Minibinder mutations against an Arenicella spore coat protein U-like protein

The binder covers a mostly hydrophobic surface on the spore coat protein U-like protein from Arenicella. Loops rich in leucine and valine form most of this surface, along with a few strand residues and an aspartate.

Target sequence, possibly one domain of the protein: MKHFSKISATFCASLLLSNAAFSATDSDTFEVRVLVADSCEIVANDLDFGTYDPLDAVPLLSAISTIDVECTLLTPFDVGIDAGQNGTGVADRKMIKDGSTETLDYTLGCVLSLPVASAILTNCATNWGNSPGVLGVGGDTFFGLGLGTLVGPLPIVMSGTIALGQDVPTGTYRDNPVTATVTF

Starting design, a 70-residue minibinder: QSLLDRLMDLLDQIRINQGILADSDDPEEQEEAERRIRESIAELREVYDELEATGDPNAMQKFIDRVLAQ

Structure prediction before any mutation:
Amino acid sequence: MKHFSKISATFCASLLLSNAAFSATDSDTFEVRVLVADSCEIVANDLDFGTYDPLDAVPLLSAISTIDVECTLLTPFDVGIDAGQNGTGVADRKMIKDGSTETLDYTLGCVLSLPVASAILTNCATNWGNSPGVLGVGGDTFFGLGLGTLVGPLPIVMSGTIALGQDVPTGTYRDNPVTATVTF
Amino acid sequence: QSLLDRLMDLLDQIRINQGILADSDDPEEQEEAERRIRESIAELREVYDELEATGDPNAMQKFIDRVLAQ
């Protein structure tokens, strides 16, 4: 520091003692990282047909519920539903009367309700099943791409039907458990 | 063409190739359609990463909004 042109030699001595205290730095960099994995979650909601009255018959009794799926963004997924406990397959689902061997036939299907999921889904079968195809083609499952966590769970509308004209004893009929599975 | 438009075009390509996979009786055409769907999904991820790299904090919401408006 030269203050000769400035006016005072006494000024230089006071300022020279302060400069070394202020200015040595050293720095380095580091990486912060995380892997965000592909992930899905599923919630299956009960389907309740309410009251089936064979004497007041219309041709068909219908009910609606949802299977809610949340997958990471653009994750391809399949949702399958098993045959339940009382039939021989997904095309032959049965409820059973509590404490009995009496059965009542029903079906489960899906309803296309979401623009992205609907646009990518190639089939929504009358008998929603558990046999995946290839990227939503040739199977009986629901196929889609995840919309991420921002939208929240995607409600896939599930429809159930009971064909009327089934002459069965009165009582409560159930199929439990019926298992929905997301594969990703 | 915007990155959002390209994402929508890729979704359309997936739908087209799913239709081919469903309707074709030719195993070679089916295999090619499957390959194209897998490639389109991989490209969707790349294009979305490019959209996010623009630094827009609302990139995911803009994509979802565009998809739902379809």

In the starting design, binder helix 1 lies against target Ile120 and the loop from Val134 to Val137. Helix 2 runs from that loop past target Leu145 to Leu73, Leu74 and Asp38. Helix 3 also meets target Leu73 and Leu74, and covers Pro115, Val116, Leu150 and Val151. All interfaces here are modelled, and all effects on binding are predicted rather than measured.

Round 1. For the binder in complex with the target, Y48R is predicted to be an affinity-neutral change. Tyr48, on helix 2, rests against target Leu73. Arginine keeps that contact, hydrogen-bonds to the Leu73 backbone and reaches target Leu74. Meanwhile binder Arg45 trades its packing on Leu74 for a backbone hydrogen bond, and binder Met60 loses target Leu150. The gains and losses may cancel, and the starting design is retained.

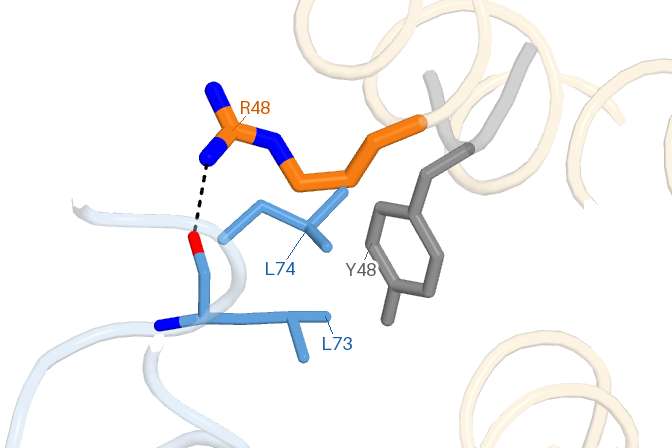
Y48R beside target Leu73 and Leu74, with the old side chain in gray, the new one in orange and target residues in blue. Dashes in these pictures mark polar contacts in a single prediction; some don't hold up in repeat predictions, and the text doesn't count them.

Round 2. Predicted binding to the target after L21F is essentially unchanged. Leu21, on helix 1, sits against target Val134 and Val137, and phenylalanine meets the same valines. The larger ring finds no new partner, so leucine seems sufficient for this hydrophobic spot, and it stays.

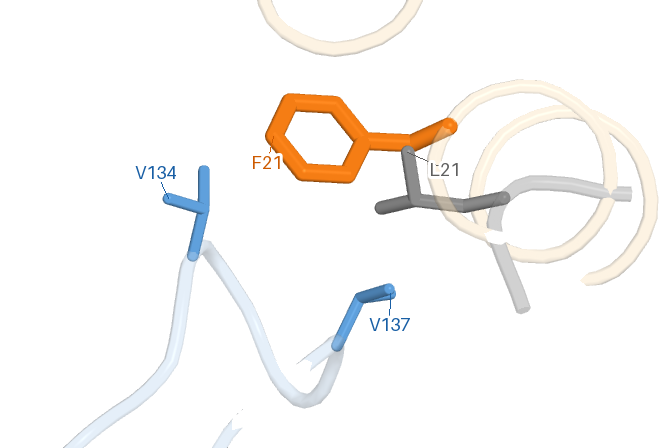
L21F beside target Val134 and Val137.

Round 3. Under Q61V, modelled binding is about the same. Gln61, on helix 3, lies against target Leu150, which the shorter valine only grazes. This contact appears to contribute little, and the mutation is not kept.

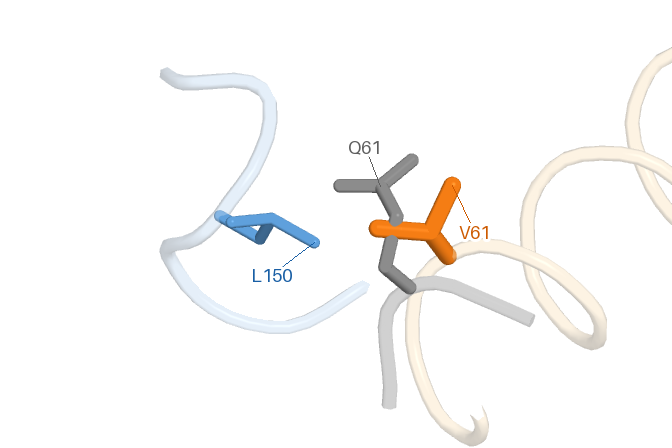
Q61V beside target Leu150.

Round 4. L11Y/Q18Y is predicted to make a far poorer binder than the best design so far. On helix 1, Leu11 only brushes target Ile120 and Leu145, while Gln18 contacts target Ile120 and Val137 and hydrogen-bonds to the backbone of Leu135. The mutant cannot be placed reliably on the target, so its contacts are unknown. Bulky rings may crowd the interface, and the glutamine's hydrogen bond may be missed, but neither mutation can be singled out. Both are dropped.

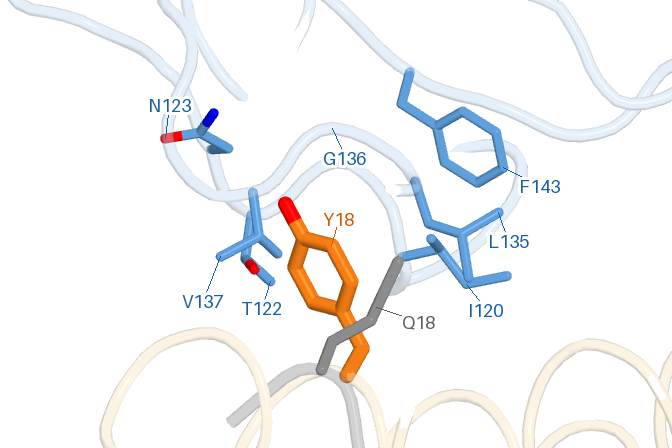
Q18Y among target residues including Ile120, Leu135 and Val137.

Round 5. With L11V/L21K, computed binding comes out far weaker than for the best design so far. Val11 grazes target Ala119 in place of Ile120 and Leu145, and Lys21 still lies on target Val134 and Val137. Binder Arg15 gains a hydrogen bond to the target backbone at Ala119, and binder Gln18 gains one at Leu121, along with packing. A charge against the valines, or a smaller side chain at position 11, could outweigh these additions. Both leucines stay.

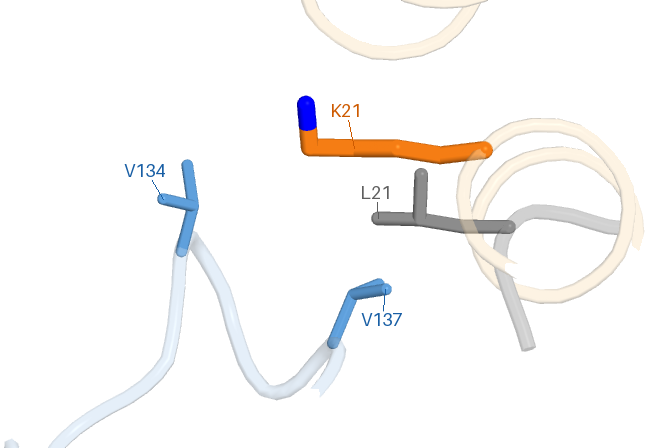
L21K beside target Val134 and Val137.

Round 6. In the modelled complex, M60E is an affinity-enhancing change. Met60, on helix 3, touches target Leu73 and Leu150, whereas glutamate touches only Leu150. Its methylene groups can lie against a leucine while the carboxylate stays in water, but the contacts do not explain the gain. The Glu60 variant becomes the best design so far.

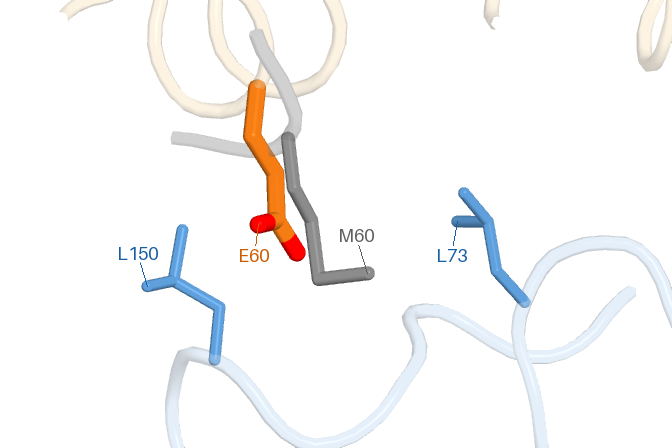
M60E beside target Leu73 and Leu150.

Round 7. Predicted binding after A22V is greatly reduced. Ala22, on helix 1, is only just within reach of target Val137, and valine presses directly against it. Although the pairing is hydrophobic, there may be too little room for a branched side chain, and valine also favors a helix less than alanine does. Ala22 stays.

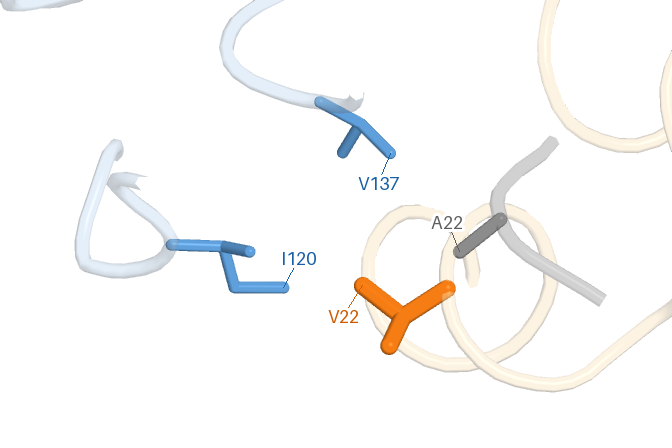
A22V beside target Ile120 and Val137.

Round 8. Under R45Q/E60S, binding is expected to be worse. Arg45, on helix 2, forms a salt bridge with target Asp38 and leans on target Leu74. Neutral glutamine keeps the packing but loses the bridge. Ser60 still meets target Leu150, and binder Arg15 and Gln18 gain hydrogen bonds to the target backbone at Ala119 and Leu121, respectively. The lost charge pair is a plausible cause, though removing Glu60 may also matter. Neither mutation is kept.

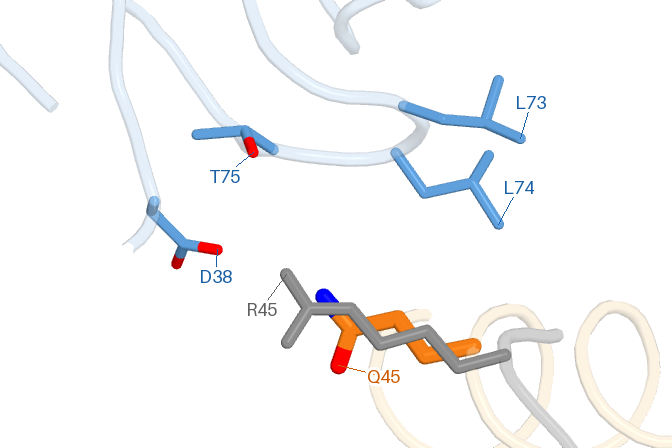
R45Q beside target Asp38, Leu73, Leu74 and Thr75.

Round 9. L11E gives a poorer predicted binder than the best design so far. Leu11 lightly touches target Ile120, and glutamate makes no lasting contact with the target. So little contact is lost that the cause may be indirect: leucine may support the binder's own helix packing, or a charge may sit badly near this hydrophobic surface. Leu11 stays.

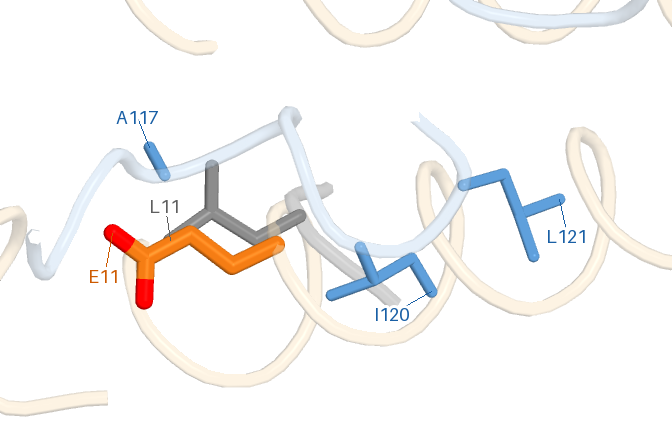
L11E with target Ala117, Ile120 and Leu121.

Round 10. With R15A/L68F, modelled binding comes out weaker than for the best design so far. On helix 1, shortening Arg15 exchanges a glancing contact with target Leu121 for one with Ile120. On helix 3, Leu68 rests on target Leu147 in this design, and phenylalanine adds target Val116. However, binder Phe63 loses target Leu73, which hints that helix 3 sits differently. The effects of the mutations cannot be separated, and both are dropped.

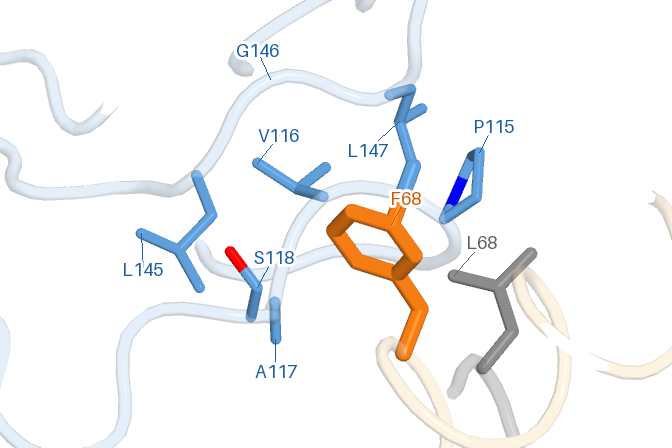
L68F among target residues including Pro115, Val116 and Leu147.

Round 11. For the bound complex, L44Q is computed to be affinity-neutral. Leu44, on helix 2, contacts target Leu74, and so does glutamine. The position apparently tolerates a polar side chain of similar size that preserves the packing. With no gain, Leu44 stays.

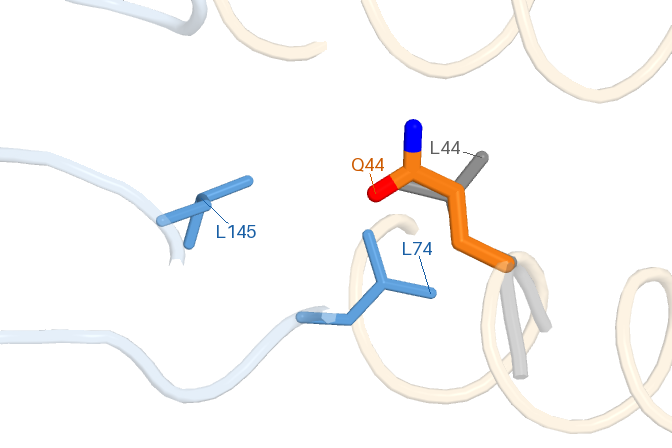
L44Q beside target Leu74 and Leu145.

Round 12. Predicted binding after L21V/Y48H is reduced. The shorter Val21 holds target Val137 but no longer reaches Val134. His48 keeps the tyrosine's contact with target Leu73, while binder Phe63 loses its own contact with that leucine. Thinner hydrophobic coverage at both sites may account for the decline, though neither mutation is tested alone. Neither is kept.

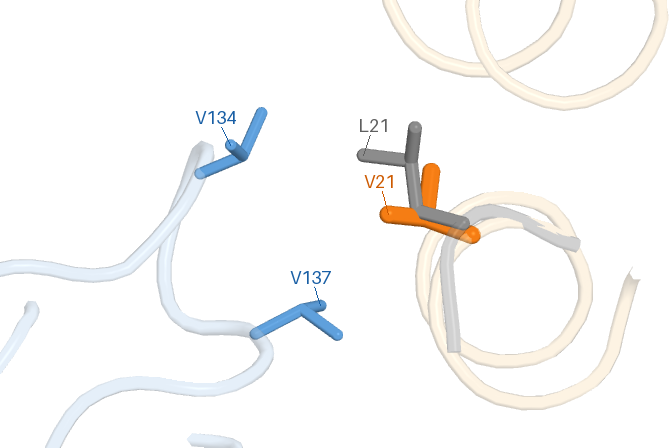
L21V beside target Val134 and Val137.

Round 13. Under Y48F/V67I, computed binding is better. Phe48 lies on target Leu73 as tyrosine does, without the hydroxyl. Val67, on helix 3, has no persistent target contact in the best design so far, whereas the longer isoleucine reaches target Ala119 and Leu147. Binder Glu60 also picks up target Leu73. Both mutations make the binder more hydrophobic where it faces nonpolar residues, which may explain the gain, but the credit belongs to the pair. Both are carried forward with Glu60.

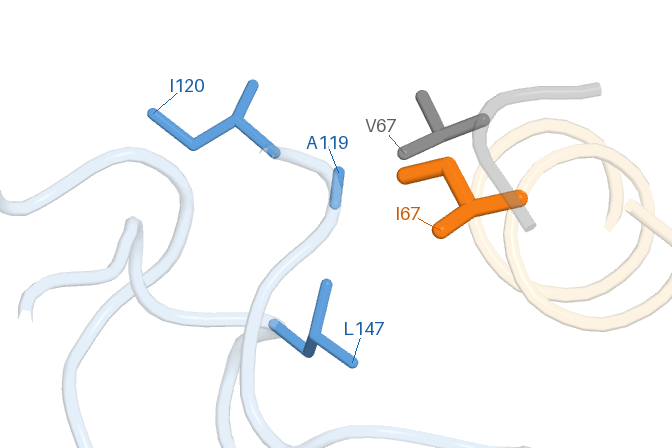
V67I beside target Ala119, Ile120 and Leu147.

Round 14. R15K is predicted to be on par with the best design so far. Arg15 skims target Ile120 and Leu121. Lysine settles more closely on Ile120, but binder Ile67 loses target Ala119. The swap preserves a long, positive side chain, and the contact changes seem to balance. Arg15 stays.

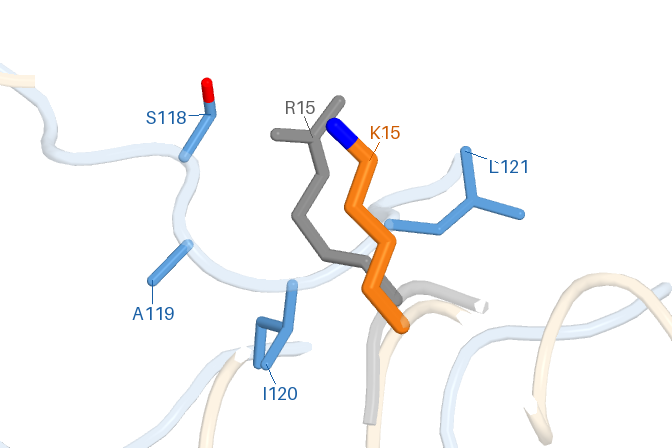
R15K with target Ser118, Ala119, Ile120 and Leu121.

Round 15. With E34Q/I41L, modelled binding comes out about equal to that of the best design so far. Both positions are on helix 2. Gln34 keeps the glutamate's contact with target Val134 and adds Leu135, while Leu41 covers target Pro76 and Leu145 just as isoleucine does. Neither the charge at 34 nor the branching at 41 appears critical, at least when they change together. The pair is not adopted.

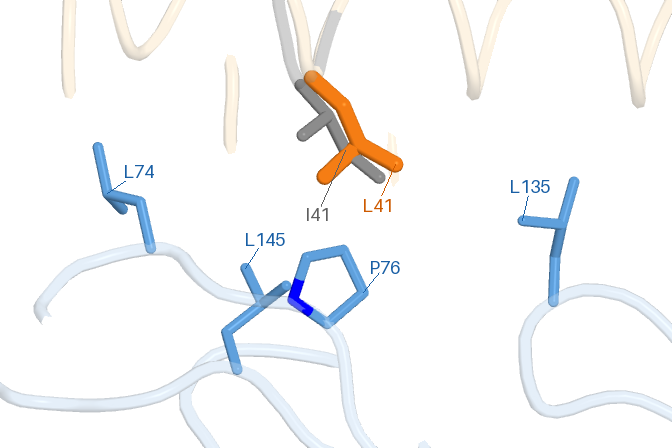
I41L among target Leu74, Pro76, Leu135 and Leu145.

Round 16. In the complex, R45K/E60D is predicted to be a strongly affinity-reducing change. Lys45 retains the salt bridge to target Asp38 and the packing on Leu74, but lacks arginine's hydrogen bond to the Leu74 backbone. The shorter Asp60 keeps target Leu150 and loses Leu73. Binder Ile67 also comes away from target Ala119 and Leu147. Since both charges are preserved, reach or hydrogen-bonding geometry probably matters at one or both positions. Arg45 and Glu60 stay.

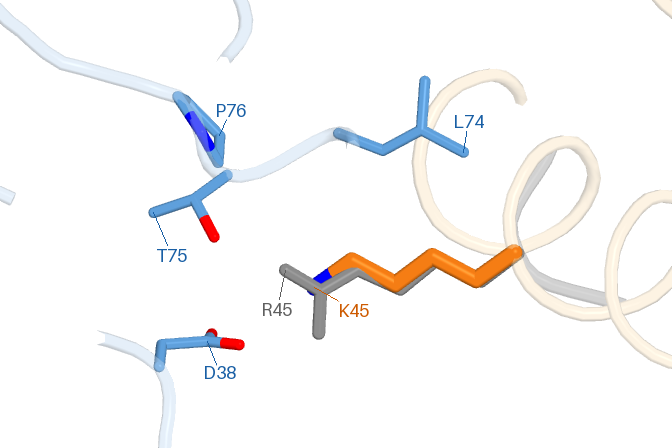
R45K beside target Asp38, Leu74, Thr75 and Pro76.

Round 17. Computed binding after E60K is sharply reduced. Lysine touches target Leu73 and Leu150 as glutamate does. Binder Arg15 even gains a hydrogen bond to the backbone of target Ala119, and binder Gln61 gains contact with Leu150. These contacts do not account for the drop. The charge reversal may be responsible, perhaps through interactions within the binder. Glu60 stays.

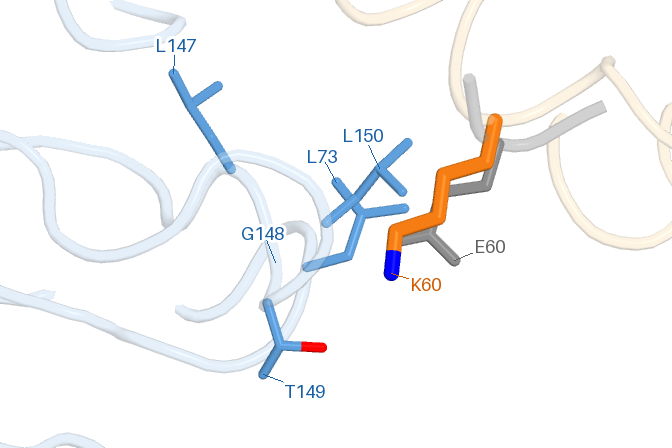
E60K among target residues including Leu73, Leu147 and Leu150.

The best design overall is the one from round 13. It carries Y48F/M60E/V67I, its interface is modelled with confidence, and it is predicted to bind far better than the starting design.

Final design: QSLLDRLMDLLDQIRINQGILADSDDPEEQEEAERRIRESIAELREVFDELEATGDPNAEQKFIDRILAQ

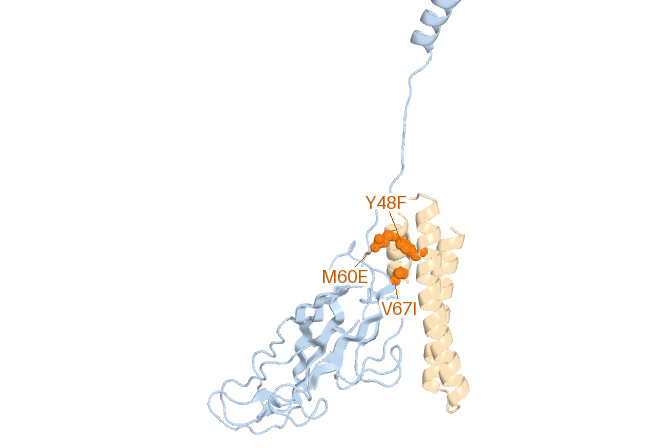
The whole final complex, with the target in pale blue, the binder in pale orange and the side chains changed by Y48F/M60E/V67I as orange spheres.

The predictions favor broad hydrophobic coverage of this target. On helix 1, position 21 needs to span target Val134 and Val137, as leucine and phenylalanine both do. On helix 2, binder Glu34, Ile37 and Arg38 cover target Val134 and Leu135, an aliphatic residue at 41 covers target Pro76 and Leu145, and binder Leu44 and Phe48 meet target Leu74 and Leu73. On helix 3, Phe63 covers those same leucines, Ile64 meets target Leu150 and Val151, and Ile67, favored together with Phe48, reaches target Ala119 and Leu147.

The favored design also has a few specific polar side chains. Binder Gln18 hydrogen-bonds to the backbone of target Leu135, and binder Arg45 engages both target Asp38 and the Leu74 backbone, although each is only ever replaced alongside another mutation. At binder position 60, glutamate is preferred to methionine and strongly preferred to lysine.

Binder positions 15, 34, 41, 44, 48 and 61 allow some variation. The predictions argue against enlarging Ala22 to valine, replacing Leu11 or reversing the charge at 60. With less certainty, because the evidence comes from paired mutations, they also argue against a short or charged residue at 21, tyrosine at 18, and substitutes for Arg45 and Glu60, even ones that keep the same charges.